Side chains at the interface of a nanobody and ribonuclease VapC

The target, ribonuclease VapC from Actinomycetota: MIVVGASVLVPALVDDGGSGALARERLLASDVHVPALADVEVLSAVRRAVLAGRLPAQRGAEALEDWSELTVERYPHLPLLPRAWQLRESVSAYDAQYVALAELLGVPLVTADARLSRAPGLRCAVDLLS

The starting binder, a nanobody: QLQLVESGGGLVQAGGSLRLSCTASGSVIIMGWFRQGPGKEREFVAVISWRLGSTYYVDSVKGRFTISRDNAKNTLYLQMNSLKSEDTAVYYCAAVPRGFNGERYWGKGTRVTVSS

Computed backbone of the complex, before any changes:
């Protein structure tokens, strides 16, 4: 059981290089848990990649289809707000939802964002994919 | 529930080859192989993206093992060449299924024994 950030989810769906391969290995090894926000973050990251010309629109559409079909456990945000607020000086509100969820479940947060892996005050293990 | 059925294990001499197969009963997004040697924890071997065909291997098998898939047969393969005694393990097929029914992701395993 792991909580997984969008920095891992998006490469797992779209990246045919090393970052994507490492992400897929991690998703294969453990059941995935995310805040509901992950749906919007995956959409946003795929959209940015397409508009920047880093990803063809067809592959973006396929990635979102695969995301919609991927079995993950989604969690509401409201119960996480008190802890996310406590983290306001350490991480973004978006990252705080993932951190608070990982803390609540007592499981690692898997991220490819090195800044998040170094953020102070976290009460969960952070597993940096590099 | 997704069912995964492995086959192809057996006894082989060091330096020999085996090909493992795993047939999935339903659609998948990612598939791969793990193995568990005697007295060891289960370890990752290889993974493939079903859509992209991209592959990744643990360092100890790079250049010797090849993971592949056959979309028409809904079957995952692991070609194991230049086998070593440390490759002796039960090999498990694993999958991330397409859809929201994710009860069983693992096969029962197929035994590979490499003799010197």
């Amino acid at each position: 059981m792991i909580v997984v950030g969008a920095s891992v989810l998006v490469p797992a769906l779209v990246d045919d290089g090393g970052s994507g391969a490492l992400a897929r290995e991690r998703l294969l090894a453990s059941d995935v848990h995310v805040p509901a926000l992950a749906d919007v973050e995956v959409l946003s990251a795929v959209r940015r990649a397409v508009l920047a010309g880093r990803l063809p629109a067809q592959r973006g559409a396929e990635a979102l289809e695969d995301w919609s079909e991927l079995t993950v456990e989604r969690y509401p945000h409201l119960p996480l707000l008190p802890r996310a607020w406590q983290l306001r000086e350490s991480v973004s509100a978006y990252d705080a939802q993932y951190v608070a969820l990982a803390e609540l479940l007592g499981v690692p947060l898997v991220t490819a964002d090195a800044r998040l892996s170094r953020a102070p005050g976290l009460r969960c293990a952070v597993d940096l994919l590099s | 529930q997704l069912q995964l059925v492995e086959s192809g294990g057996g006894l082989v001499q060091a330096g020999g080859s085996l090909r493992l197969s795993c047939t999935a009963s339903g659609s998948v997004i990612i598939m791969g192989w793990f193995r568990q040697g005697p007295g060891k924890e289960r370890e990752f071997v290889a993974v493939i993206s079903w859509r992209l065909g991209s592959t990744y291997y643990v360092d100890s098998v790079k250049g010797r093992f090849t993971i592949s898939r056959d979309n028409a047969k809904n079957t995952l393969y692991l070609q194991m060449n230049s086998l070593k005694s440390e490759d002796t393990a039960v090999y498990y097929c694993a999958a991330v299924p397409r859809g929201f029914n994710g009860e069983r992701y693992w096969g029962k395993g197929t035994r590979v024994t490499v003799s010197s």

Numbering runs sequentially along each chain, not by an antibody scheme. The site was mostly helical, with a hydrophobic patch at target Leu27, Leu28 and Leu70 and an acidic stretch at Glu62, Glu65, Asp66 and Glu69. All structures and outcomes were computed rather than measured, with each effect judged by comparing predicted interfaces. In every contact below, the binder's residue is named first.

Round 1 combined Tyr56→Trp and Pro97→Glu, and the predicted grip was far looser than before. Tyr56 had rested against target Ala21, Leu22 and Glu25, where a larger ring might not fit. The variant could not be placed reliably, leaving the cause uncertain. The start remained the working design.

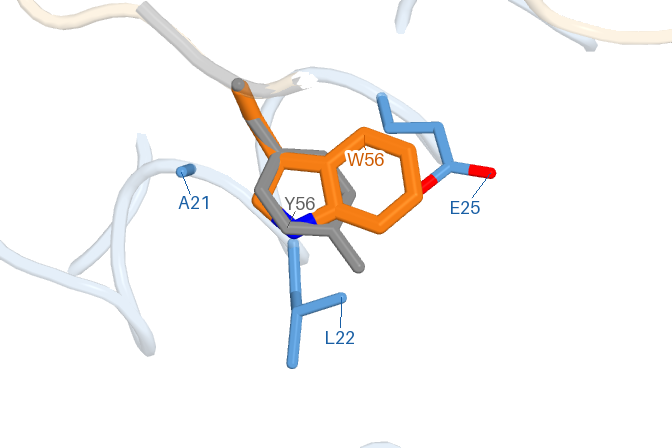
Tyr56→Trp laid onto the earlier pose, with the old side chain gray, the new one orange, and target Ala21, Leu22 and Glu25 blue. Each close-up shows one of several predicted models, with close polar atoms joined by dashes; only those that persist from model to model count as bonds in the text.

With Met31→Trp and Pro97→Gly in round 2, modelled affinity was higher than the working design's. Position 31 still only grazed target Leu28, but Gly97 gained backbone hydrogen bonding to Thr71, plausibly because glycine has the flexibility and amide hydrogen that proline lacks. Arg104 bonded to the Leu28 backbone, although Arg98 lost its salt bridge to Asp66. Both mutations were kept.

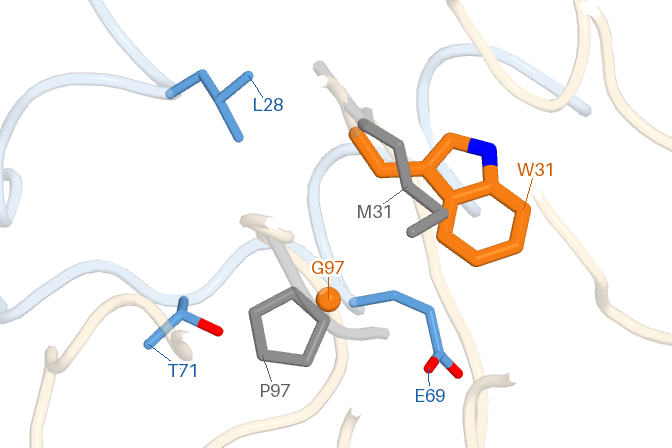
Pro97→Gly and Met31→Trp, with target Leu28, Glu69 and Thr71.

In round 3, Gly97→Ala and Glu103→Leu were predicted to reduce binding greatly. No dependable complex emerged, and both were dropped. Alanine may have disturbed the backbone bonding to target Thr71, or leucine may have suited polar Asp31 and Thr71 poorly.

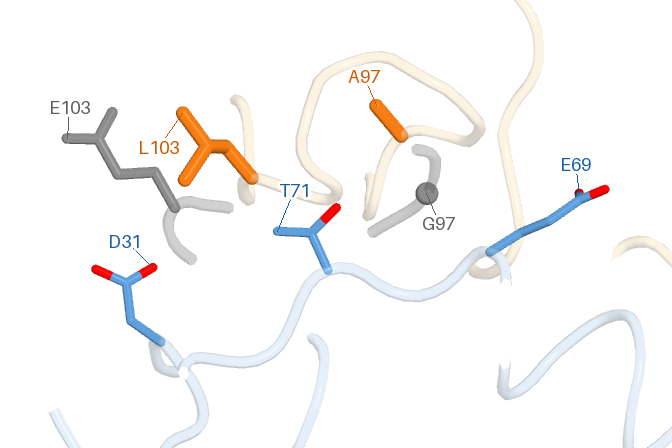
Gly97→Ala and Glu103→Leu, with target Asp31, Glu69 and Thr71.

Round 4 made Trp31→Met and Glu103→His, and the computed grip tightened. The restored methionine, like tryptophan, hardly met target Leu28. His103 packed against and hydrogen-bonded to Asp31, which glutamate had only brushed, so removing an acid beside an acid probably helped. Both were carried forward.

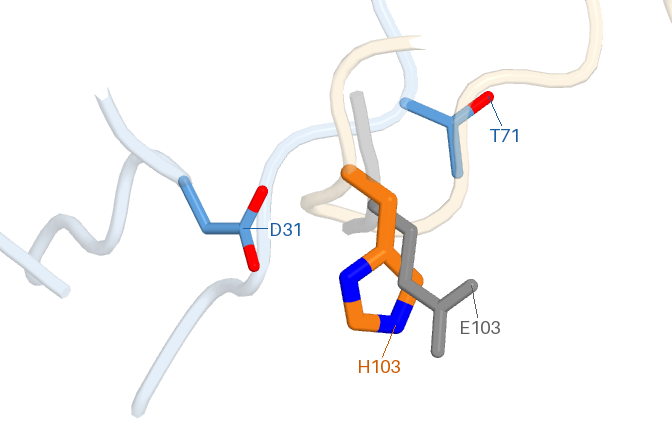
Glu103→His, with target Asp31 and Thr71.

After Leu52→Tyr and Phe100→His in round 5, expected affinity was about the same. Position 52 traded packing against target Val14 and Asp16 for packing against Arg59 and a hydrogen bond to Glu62, perhaps an even exchange. His100 merely skimmed Thr71. Neither was kept.

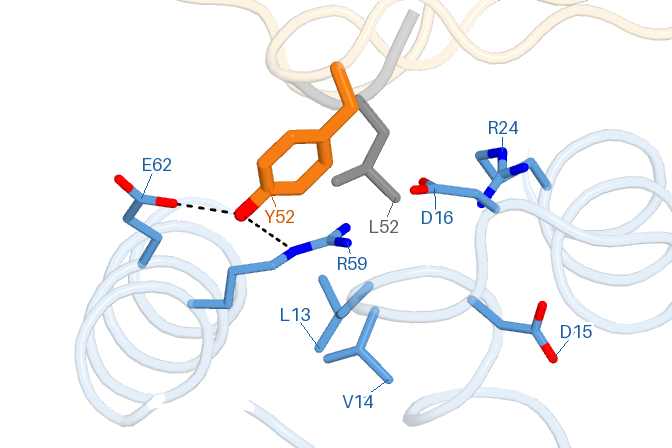
Leu52→Tyr, with target Val14, Asp16, Arg59 and Glu62.

In round 6, Leu52→Gly and Arg104→Tyr sharply reduced predicted binding and were rejected. Arg104 had formed a salt bridge with target Asp31 and hydrogen bonds to the Leu28 and Ala29 backbone. Tyrosine lacks that charge, while glycine removed Leu52's packing side chain. Either could explain why the variant found no convincing placement.

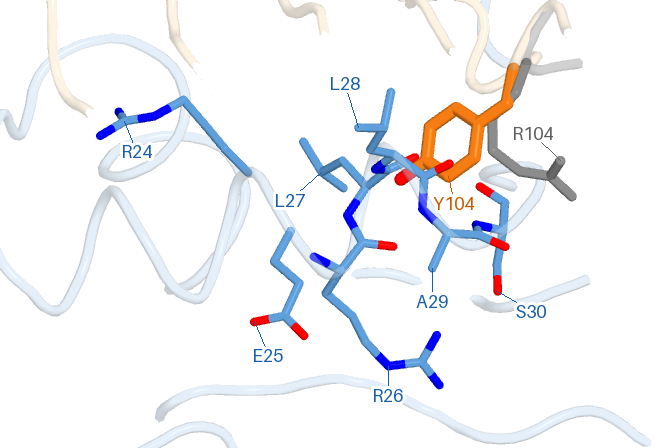
Arg104→Tyr laid onto the earlier pose, with target Leu28, Ala29 and Ser30.

Round 7 combined Ser49→Tyr, Val96→Tyr and Phe100→Lys, and the modelled grip was far tighter. Ser49 had touched only target Arg24, whereas Tyr49 also packed against Leu13 and Asp66, hydrogen-bonding to Asp66 and the Leu13 backbone. Tyr96 kept valine's contacts with Leu28 and Leu70 and reached Leu27, bonding to its backbone. Position 100 made no lasting contact either way. The tyrosines probably filled space with their rings while anchoring their hydroxyls, though neither was tested alone. All three entered the working design.

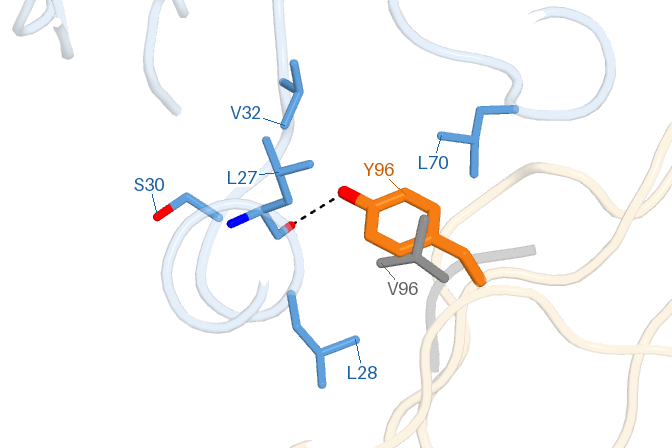
Val96→Tyr, with target Leu27, Leu28 and Leu70.

With Tyr49→Asn, Tyr96→Val and His103→Glu in round 8, predicted affinity was far lower. Asn49 reached only target Arg24, Val96 lost Leu27, and Glu103 scarcely met Thr71, against which histidine had been packing. These losses could not be weighed separately, and the variant was discarded.

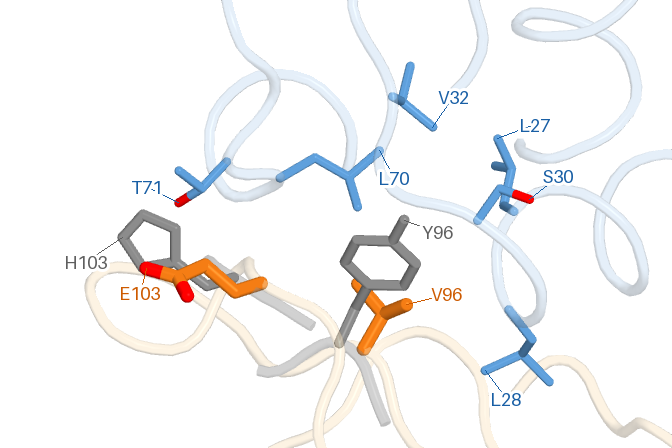
Tyr96→Val and His103→Glu, with target Leu27, Leu28, Leu70 and Thr71.

In round 9, Gly32→Arg and Ala95→Gly were computed to weaken binding severely. Both original residues had only grazed target Leu28, so contacts did not explain the result. The variant had no trustworthy pose and was set aside.

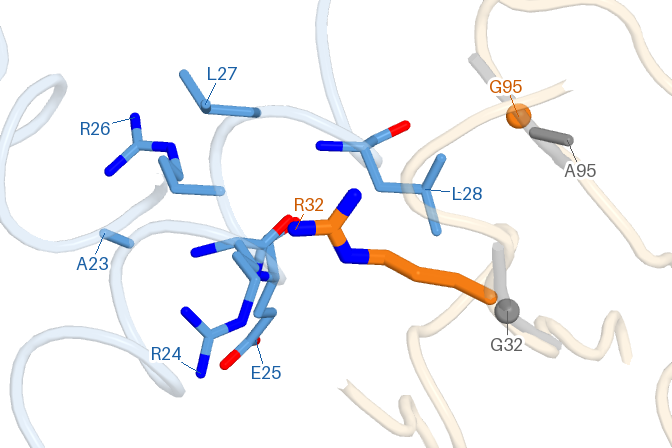
Gly32→Arg and Ala95→Gly laid onto the earlier pose, with target Ala23 through Leu28.

Round 10 made Ser54→Asp, Tyr96→Phe and Arg104→Leu, and the expected grip was far looser. Ser54 had hydrogen-bonded to target Asp16, which aspartate might repel. Phenylalanine lacked the hydroxyl for Leu27's backbone, and leucine the charge for Asp31. Without a reliable complex these remained inferences, and nothing was kept.

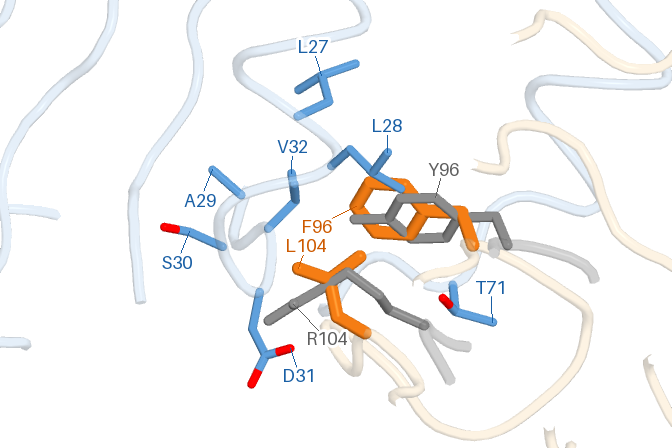
Tyr96→Phe and Arg104→Leu, with target Leu27, Leu28 and Asp31.

After Tyr49→Ser and Leu52→Ser in round 11, modelled affinity was lower. Ser49 retained target Arg24 but gave up Leu13 and Asp66, while Ser52 exchanged packing against Arg59 for a hydrogen bond to Asp16. New bonds from Ser54 to Arg24 and the Asp16 backbone apparently did not compensate. The working design stood.

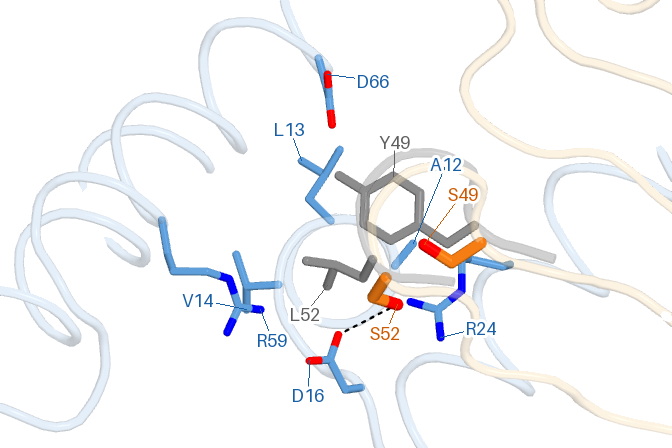
Tyr49→Ser and Leu52→Ser, with target Leu13, Asp16, Arg24, Arg59 and Asp66.

In round 12, Tyr56→Asn and Arg104→Asn reduced predicted binding and were not adopted. Asn56 kept target Ala21 and hydrogen-bonded to Glu25, but lost the ring's packing against Leu22 and Glu25. Asn104 still bonded to the Leu28 backbone but could not form the Asp31 salt bridge. Elsewhere, Arg98 lost its salt bridge to Asp66.

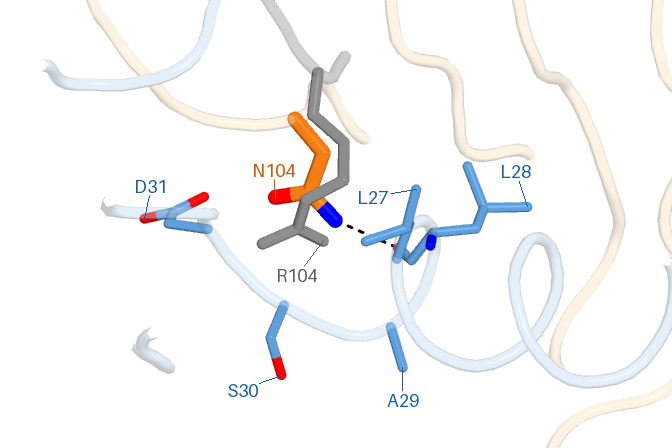
Arg104→Asn, with target Leu28, Ser30 and Asp31.

Round 13 combined Arg98→Lys, His103→Asp and Arg104→Tyr, and the computed grip was far looser, with no settled pose. Arg98 had paired with target Asp66 and Glu69, and Arg104 with Asp31. Although lysine preserved a positive charge, the binder's loop became more negative overall, probably a poor match for these acids. All three were dropped.

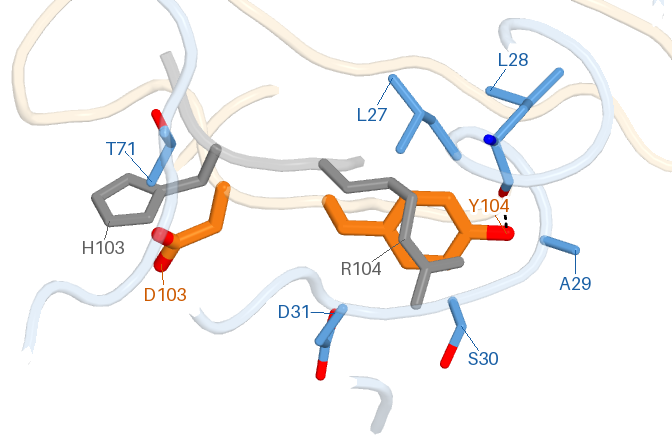
Arg104→Tyr and His103→Asp, with target Leu28, Ser30, Asp31 and Thr71.

With Ser54→Lys and Gly99→Gln in round 14, expected affinity was far lower. Lys54 touched target Asp16 but, despite its opposite charge, did not replace serine's hydrogen bond. Gln99 lost the backbone bond to Glu69, and Gly102 and His103 lost their hold on Thr71, suggesting that the loop's shape depended on glycine. Neither was retained.

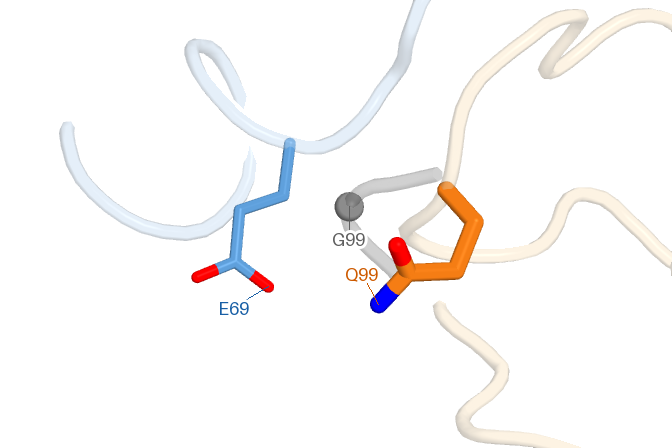
Gly99→Gln, with target Glu69.

In round 15, Ile29→Pro, Leu52→Asp and Ser54→Tyr greatly reduced modelled binding and were discarded. Ile29 had lain against target Asp66, Glu69 and Leu70, Leu52 against Arg59, and Ser54 had bonded to Asp16. A constrained backbone, an added charge or extra bulk could each have interfered, but the placement was too uncertain to tell.

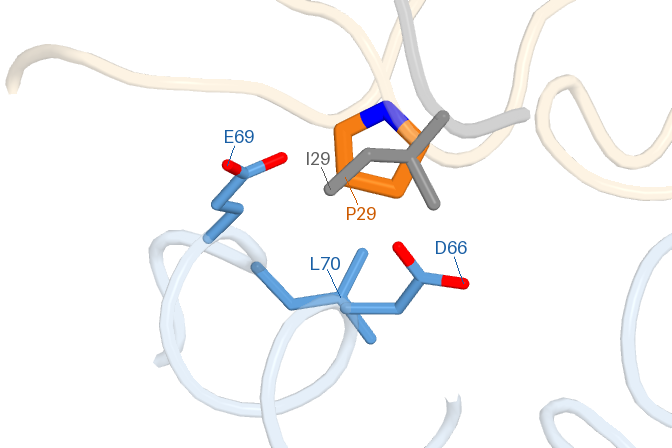
Ile29→Pro, with target Asp66, Glu69 and Leu70.

Round 16 made Tyr49→Asn, Tyr96→Val and Lys100→Ser, and the predicted grip was far looser. Position 49 again lost target Leu13 and Asp66, and position 96 lost Leu27. Since neither residue at 100 held a steady contact, the missing tyrosines were together the likely cause. The working design stayed.

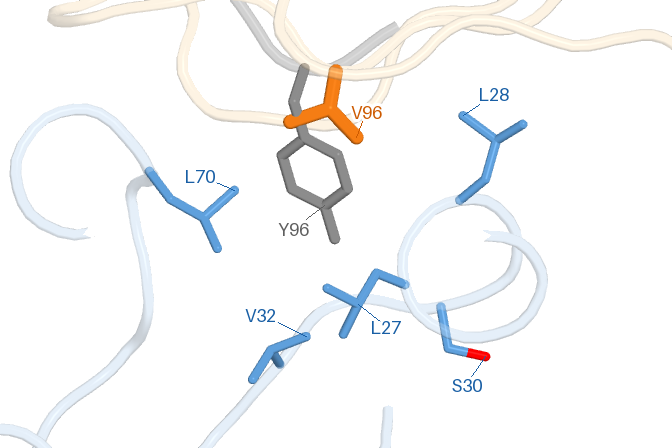
Tyr96→Val, with target Leu27, Leu28 and Leu70.

After His103→Glu and Arg104→Tyr in round 17, computed affinity was far lower, and the variant, lacking a credible pose, was rejected. His103 had rested on target Thr71 and Arg104 had paired with Asp31. Earlier designs had docked with Glu103, so suspicion fell mainly on Tyr104, though it was never tried alone.

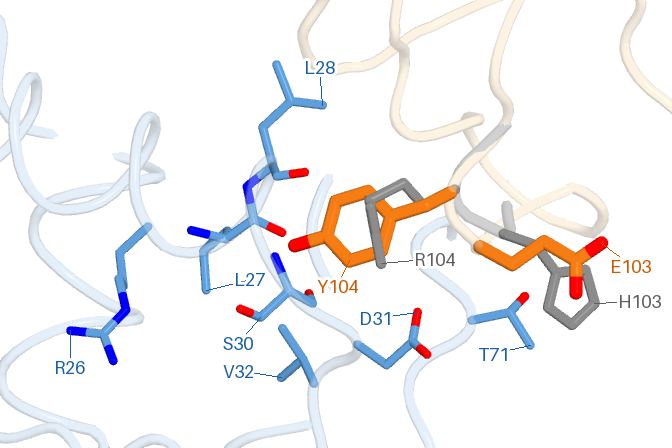
Arg104→Tyr and His103→Glu laid onto the earlier pose, with target Leu28, Ser30, Asp31 and Thr71.

The best design overall came from round 7 and was predicted, with a confident interface, to bind far better than the start. It carried Ser49→Tyr, Val96→Tyr, Pro97→Gly, Phe100→Lys and Glu103→His.

Its sequence: QLQLVESGGGLVQAGGSLRLSCTASGSVIIMGWFRQGPGKEREFVAVIYWRLGSTYYVDSVKGRFTISRDNAKNTLYLQMNSLKSEDTAVYYCAAYGRGKNGHRYWGKGTRVTVSS

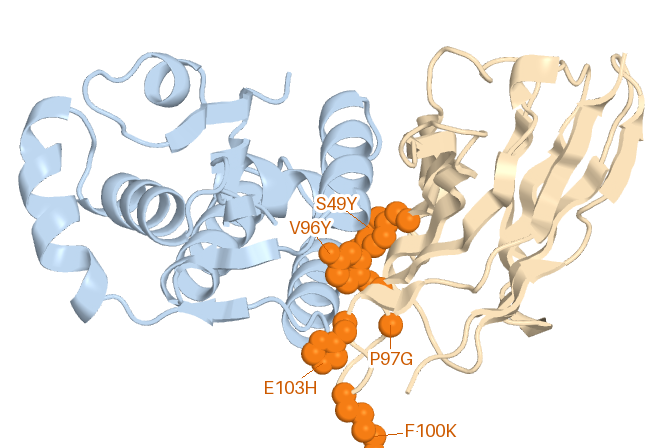
The whole final complex, with the target pale blue, the binder pale orange and side chains that differ from the start as orange spheres.

The predictions favored tyrosines at binder positions 49 and 96, combining packing with hydrogen bonds to the target's backbone. Hydrophobic Ile29, Ile30, Phe34 and Val47 helped cover target Leu28 and Leu70, and aromatic Tyr56 covered Ala21, Leu22 and Glu25. Arginines at 51 and 98 met the acidic stretch, and Arg104 met Asp31. The favored binder also had glycines at 97 and 99, histidine at 103 beside target Thr71, and a small hydrogen-bonding serine at 54. Because mutations always came in groups, the cautions are inferences, but the predictions argued against shrinking the tyrosines, replacing Arg104, enlarging those glycines or Ser54, and placing acids opposite target Asp16 or Asp31.